The target is the acyl carrier protein of Burkholderia.

Target sequence: MGNIDALDAVRTAIMQLHDVPTGQILPEHRLIEDLEMDSLALLELVMSLEECWQVSADRRQISSISTVLDLAAVLTRRC

Starting minibinder sequence: SEEEIEEEIEAAEAAAEGISEPKTRVFFIATSVYLATRSIVRREGLSLSPIRLALSMAREKYEPILSQ

The predicted pose of the binder on its target:
Amino acid sequence: MGNIDALDAVRTAIMQLHDVPTGQILPEHRLIEDLEMDSLALLELVMSLEECWQVSADRRQISSISTVLDLAAVLTRRC
Amino acid sequence: SEEEIEEEIEAAEAAAEGISEPKTRVFFIATSVYLATRSIVRREGLSLSPIRLALSMAREKYEPILSQ
Repeated sequence: MGNIDALDAVRTAIMQLHDVPTGQILPEHRLIEDLEMDSLALLELVMSLEECWQVSADRRQISSISTVLDLAAVLTRRC
Repeated sequence: SEEEIEEEIEAAEAAAEGISEPKTRVFFIATSVYLATRSIVRREGLSLSPIRLALSMAREKYEPILSQ
């Protein structure tokens, strides 16, 4: 599993969207509750990562995203 | 175009019928708009701009709920 690479990609994308240092973004942080993202910011993040990683998350995968780790898992597990 | 995006938003809102929690409903709608616009963009070989526009239009419409 390339979880560490995927985690770094997610952290970098969050930093680019919110100008938050990557060192303050932990895998267990909840994107909406802890990092103060709304639903649309989360989808913009998904869009950017899908393009970079050439993946296609479906509705179930997107709906299950809560933490940074959850999003990283979407990038590595596909369908 | 903006008209096509607005149609996707309306379809997503119709599909969200029965979701009463406002933030949950907005997330469902935004997800539906993203998936539909992504499908169109990928099928037609377009850039990401229509997807960004679609999400921006949804943000503008649901801004009061998002800021709660």

All structures and effects described here come from computation, and none was measured experimentally.

## Trial 1: Arg52 to Leu

Changing Arg52 to Leu in the binder's third helix is predicted to be tolerated. Both side chains lie against target Met47, suggesting that this contact needs no charge. Elsewhere, binder Arg42 gains a salt bridge to target Glu51, while contacts to target Val46, Val55 and Ser56 are lost. The starting design is retained.

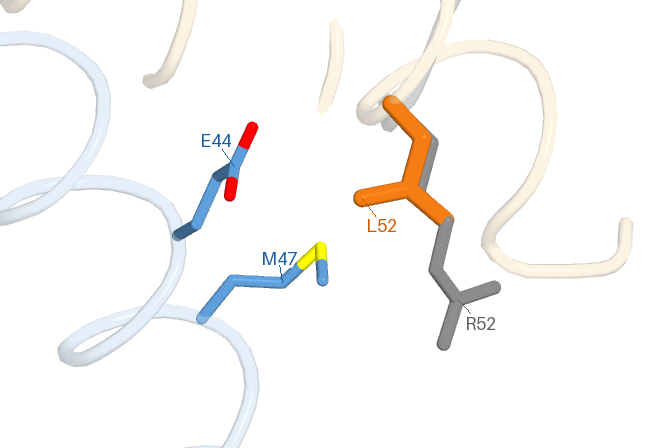
Binder Arg52 (gray) to Leu (orange), with target Glu44 and Met47 in blue. The close-ups each come from a single predicted structure, whose polar contacts are dashed; the text goes by what most predictions agree on, which may be fewer bonds.

## Trial 2: Ala30 to Val

In the binder's second helix, Ala30 to Val is predicted to be neutral. Valine keeps the contact with target Leu40 and also reaches Leu43, but the added nonpolar contact brings no evident benefit, so alanine stays.

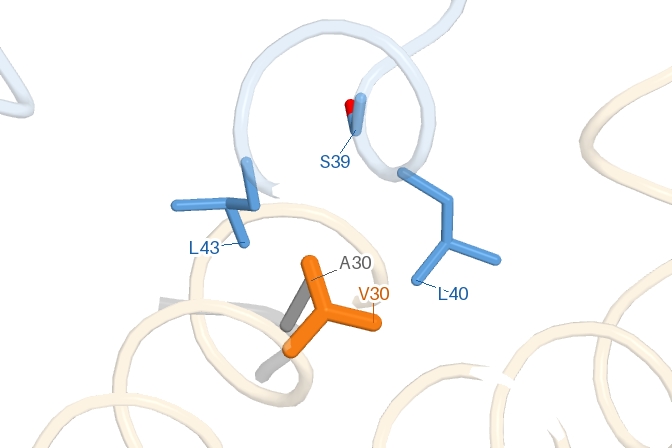
Binder Ala30 to Val, with target Ser39, Leu40 and Leu43.

## Trial 3: Ala58 to Leu

Ala58 to Leu, in the binder's third helix, is predicted to be advantageous. Target Leu40 is the partner before and after, and the larger side chain probably covers this hydrophobic residue more fully. The change is carried forward.

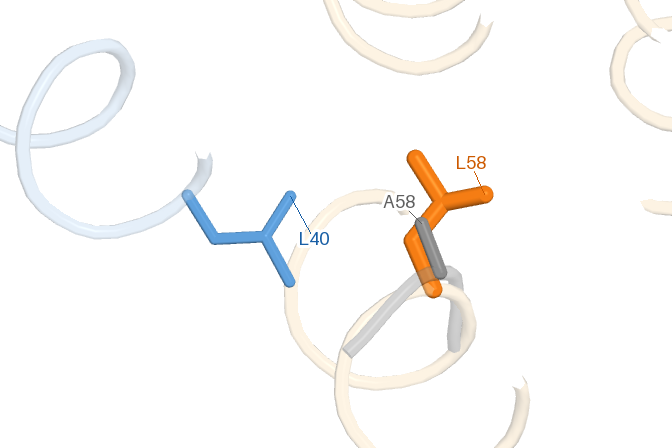
Binder Ala58 to Leu, beside target Leu40.

## Trial 4: Thr31 to Ile

The binder's second helix is predicted to tolerate Thr31 to Ile. Like threonine, isoleucine rests against target Arg59 and Ile62, and it adds a contact with Ser63. The threonine hydroxyl appears dispensable, but the variant only matches the best design so far and is not kept.

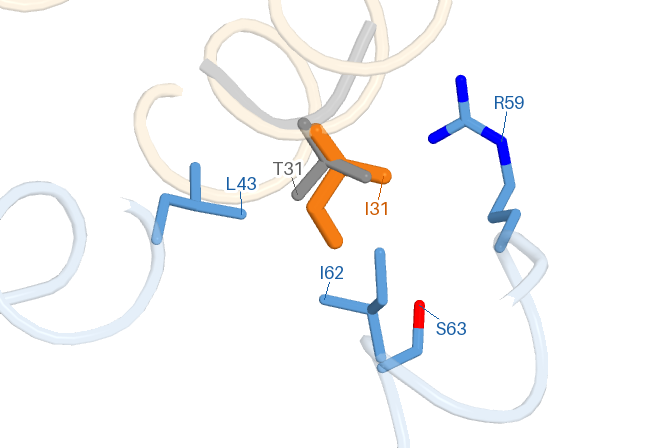
Binder Thr31 to Ile, with target Leu43, Arg59, Ile62 and Ser63.

## Trial 5: Ile51 to Trp

A damaging effect is predicted for Ile51 to Trp in the binder's third helix. Tryptophan retains target Met47 as a partner and adds Leu43, but binder Arg52 loses its contact with Met47 and binder Leu55 its contact with Leu43. The bulky ring may gain its reach by displacing its neighbours. Ile51 remains.

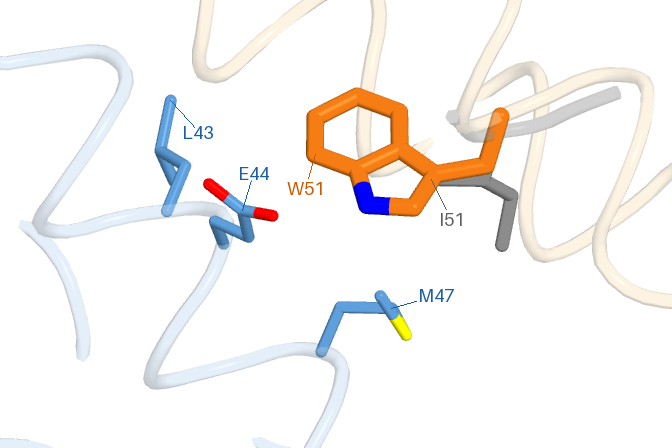
Binder Ile51 to Trp, with target Leu43, Glu44 and Met47.

## Trial 6: Arg59 to Leu

Changing the binder's Arg59 to Leu, also in the third helix, is predicted to be damaging. Leucine still meets target Leu40 but cannot form arginine's salt bridge with target Asp38, and binder Tyr34 loses contact with target Val46. The missing charge pair is the likeliest cause, and the change is discarded.

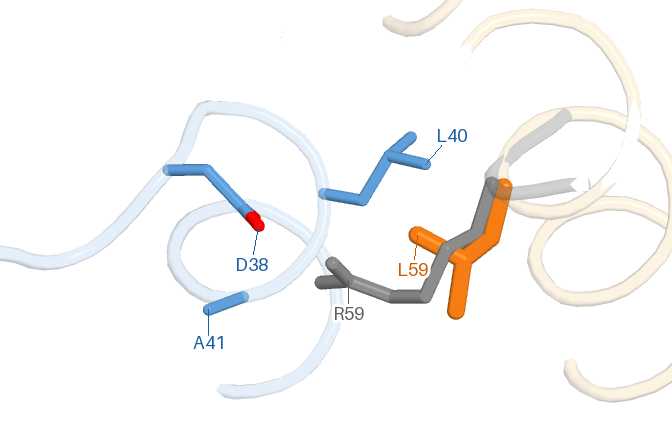
Binder Arg59 to Leu, with target Asp38, Leu40 and Ala41.

## Trial 7: Leu58 to Ser

Relative to the best design so far, binder Leu58 to Ser is predicted to be damaging. The small, polar serine only grazes target Leu40, against which leucine sits firmly. This supports the inference that nonpolar coverage of Leu40 matters here. Leucine is kept.

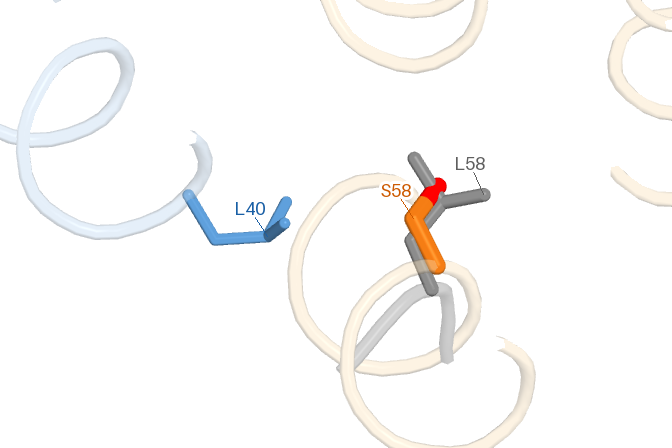
Binder Leu58 to Ser, beside target Leu40.

## Trial 8: Tyr34 to Arg

Tyr34 to Arg, in the binder's second helix, is predicted to be severely damaging. Tyrosine lies against target Leu43, Val46, Met47, Glu50 and Ile62 and hydrogen bonds to Glu50. The arginine variant yields no reliable model of the complex, so its contacts are unknown. A flexible, charged side chain is plausibly a poor substitute for an aromatic ring in this largely hydrophobic patch. Tyr34 stays.

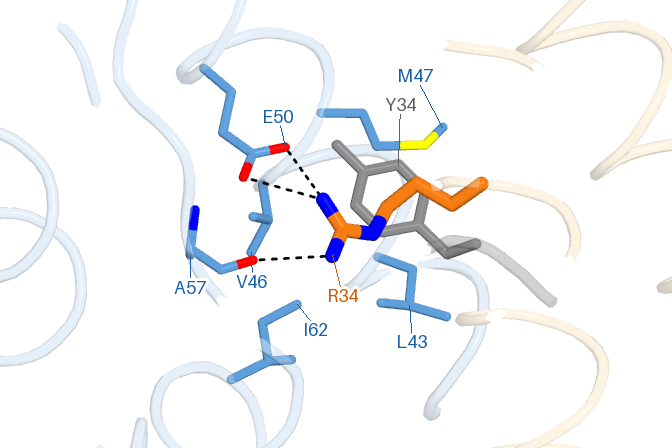
Binder Tyr34 to Arg, with target Leu43, Val46, Met47, Glu50, Ala57 and Ile62.

## Trial 9: Ala30 to Gly

Binder Ala30 to Gly is predicted to be tolerated. In the best design so far, alanine only brushes target Leu40 and Leu43, and glycine does the same. Binder Phe27 gains a contact with target Leu43, while binder Arg38 loses one with target Ser56. As with valine, side-chain size seems to matter little here, and alanine is retained.

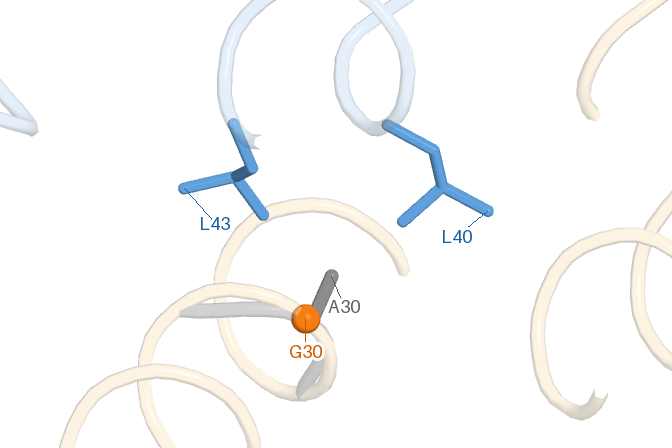
Binder Ala30 to Gly, with target Leu40 and Leu43.

## Trial 10: Ile51 to Phe

The change of binder Ile51 to Phe is predicted to be damaging. The ring preserves the contact with target Met47, yet binder Leu48 parts from Met47 and binder Leu55 from target Leu43. Both aromatic replacements thus cost neighbouring contacts, which suggests limited room at this position. Isoleucine is kept.

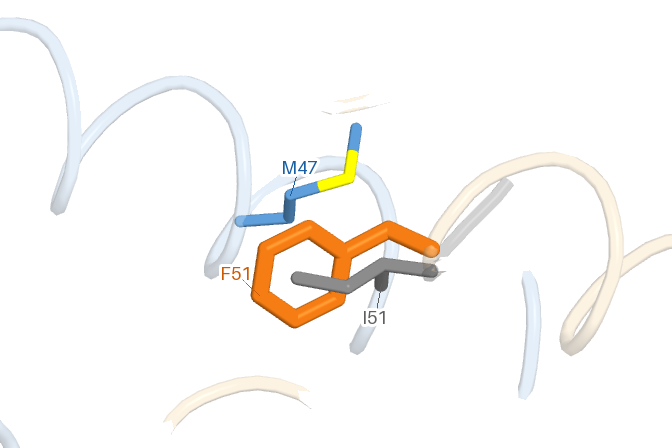
Binder Ile51 to Phe, beside target Met47.

## Trial 11: Glu3 to Pro

Near the start of the binder's first helix, Glu3 to Pro is predicted to be advantageous. Neither residue makes a lasting contact with the target, so the contacts do not explain the gain. Proline is often accommodated in the first turn of a helix, and an effect on the binder's own structure is possible. Pro3 is carried forward with Leu58.

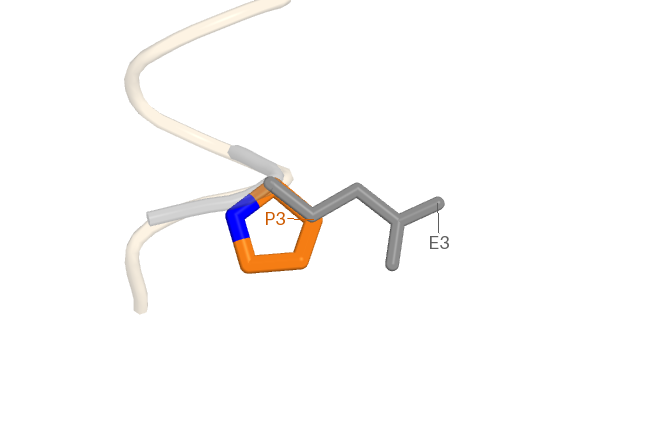
Binder Glu3 to Pro, with no target residue near enough to be drawn.

## Trial 12: Arg52 to Ala

Shortening binder Arg52 to Ala is predicted to be tolerated. The contact with target Met47 becomes marginal at no evident cost. Together with the leucine result, this implies that position 52 contributes little. The change is not adopted.

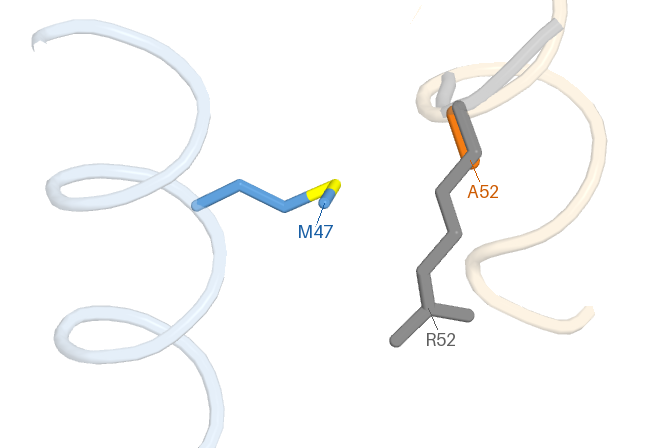
Binder Arg52 to Ala, beside target Met47.

## Trial 13: Phe28 to Asn

A neutral effect is predicted for Phe28 to Asn in the binder's second helix. The ring lies against target Arg59, which asparagine scarcely reaches, and binder Arg38 loses contact with target Ser56. Binder Thr31, Ser32 and Leu35 also engage target Arg59, perhaps making the ring redundant. The best design so far keeps Phe28.

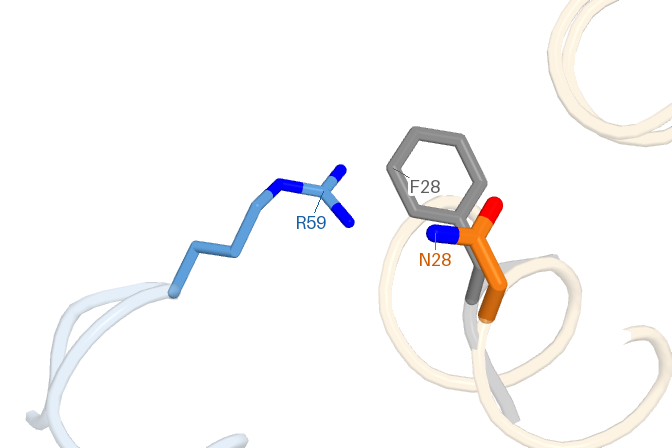
Binder Phe28 to Asn, beside target Arg59.

## Trial 14: Phe27 to Ala

At the adjacent binder position, Phe27 to Ala is predicted to be tolerated. Phenylalanine contacts target Ser39, Leu42, Ile62 and Ser63, whereas alanine makes only a glancing contact with Ser39. The contacts do not explain why so much packing can be spared, showing that an extensive footprint need not mark an essential residue. Phe27 is retained.

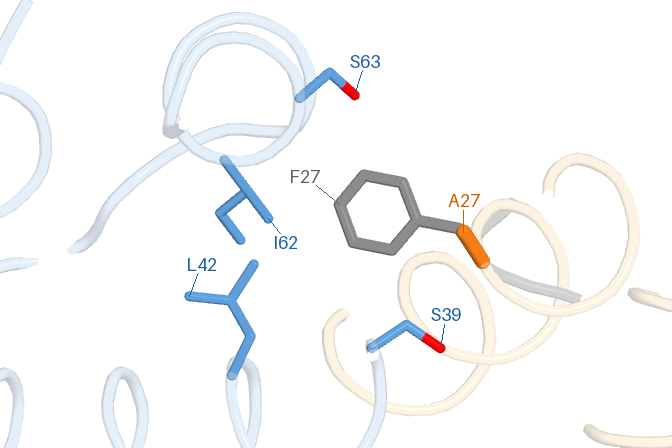
Binder Phe27 to Ala, with target Ser39, Leu42, Ile62 and Ser63.

## Trial 15: Tyr34 to Leu

Binder Tyr34 to Leu is predicted to be damaging. Of tyrosine's target partners, leucine keeps only Leu43, and the hydrogen bond to Glu50 disappears. Binder Leu48 and Arg52 also lose target Met47, and binder Leu55 loses target Leu43, although binder Phe27 gains it. Hydrophobicity alone therefore seems insufficient, though the roles of the ring and its hydroxyl are not separated. The change is discarded.

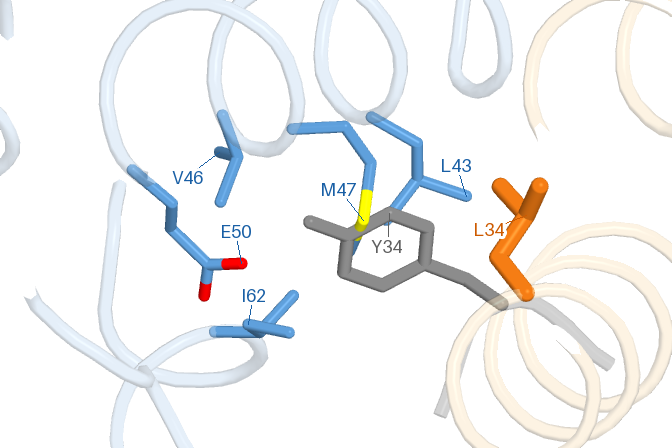
Binder Tyr34 to Leu, with target Leu43, Val46, Met47, Glu50 and Ile62.

## Trial 16: Leu66 to Phe

Toward the end of the binder's third helix, Leu66 to Phe is predicted to be damaging. Both residues contact target Asp38 and Leu40, so no lost partner accounts for the result. The larger, rigid ring may simply fit less well. Leu66 stays.

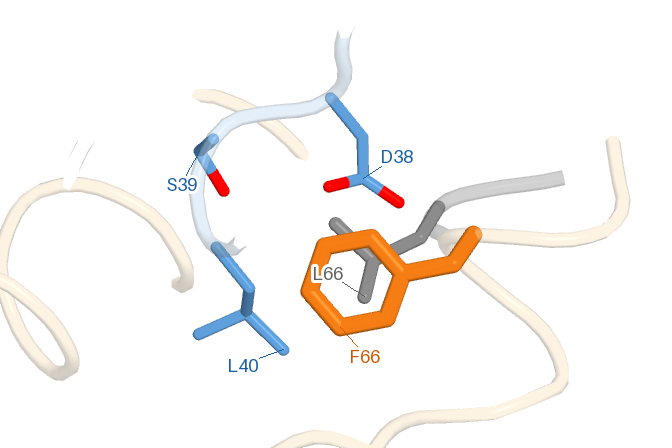
Binder Leu66 to Phe, with target Asp38, Ser39 and Leu40.

## Trial 17: Ile40 to Arg

Changing the binder's Ile40 to Arg, in the second helix, is predicted to be advantageous. Neither side chain touches the target consistently. Binder Arg38 loses contact with target Ser56, and binder Arg42 loses both its salt bridge to target Glu50 and its hydrogen bond to the backbone of target Val55. These losses do not explain the gain, although the added positive charge might suit the acidic target at a distance. Arg40 is carried forward.

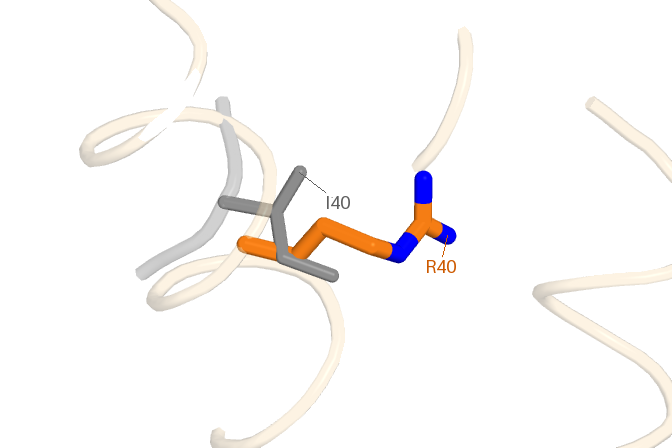
Binder Ile40 to Arg, with no target residue near enough to be drawn.

## Trial 18: Leu58 to Val

Binder Leu58 to Val is predicted to be tolerated. Valine maintains the contact with target Leu40, which binder Ala30 and Leu55 now also lie against. These neighbours may compensate for the shorter side chain. With no clear gain, leucine remains.

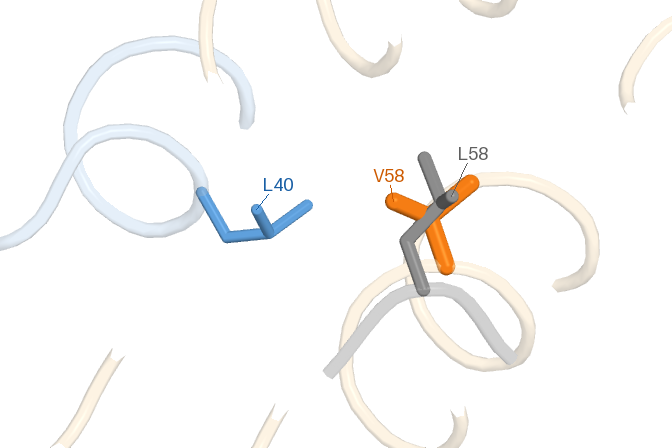
Binder Leu58 to Val, beside target Leu40.

## Final design

The best design overall combines Glu3 to Pro, Ile40 to Arg and Ala58 to Leu. It is predicted to be far better than the starting design, and its interface is modelled with confidence.

Final sequence: SEPEIEEEIEAAEAAAEGISEPKTRVFFIATSVYLATRSRVRREGLSLSPIRLALSMLREKYEPILSQ

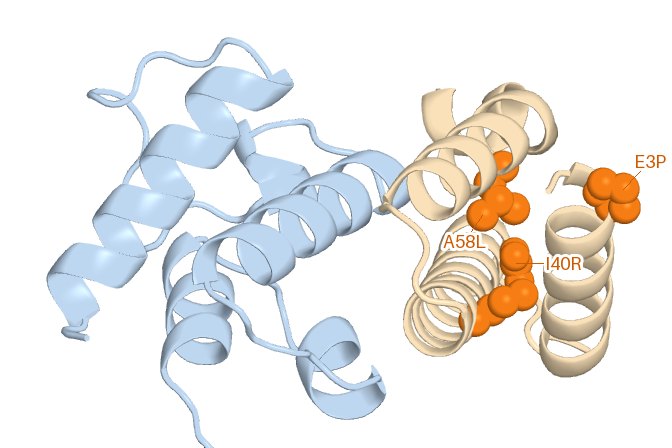
The final complex, with the target in pale blue, the binder in pale orange and the side chains that differ from the start as orange spheres.

## What the target wants from a binder

The predictions favor tyrosine at binder position 34, where it spans the target's hydrophobic patch of Leu43, Val46, Met47 and Ile62 and hydrogen bonds to Glu50. Around target Leu40, they favor a branched aliphatic residue, leucine or valine, at binder position 58, together with leucine at 66 and an arginine at 59 that pairs with target Asp38. Against target Met47, isoleucine is preferred to aromatic residues at binder position 51.

Binder positions 27, 28, 30, 31 and 52 accept the replacements tried singly, and contacts added there bring no predicted benefit. Binder Pro3 and Arg40 are favored despite lacking persistent target contacts.

The changes to avoid in the binder, according to the predictions, are leucine and especially arginine at 34, alanine or serine at 58, loss of the salt bridge at 59, and bulky aromatic rings at 51 or 66.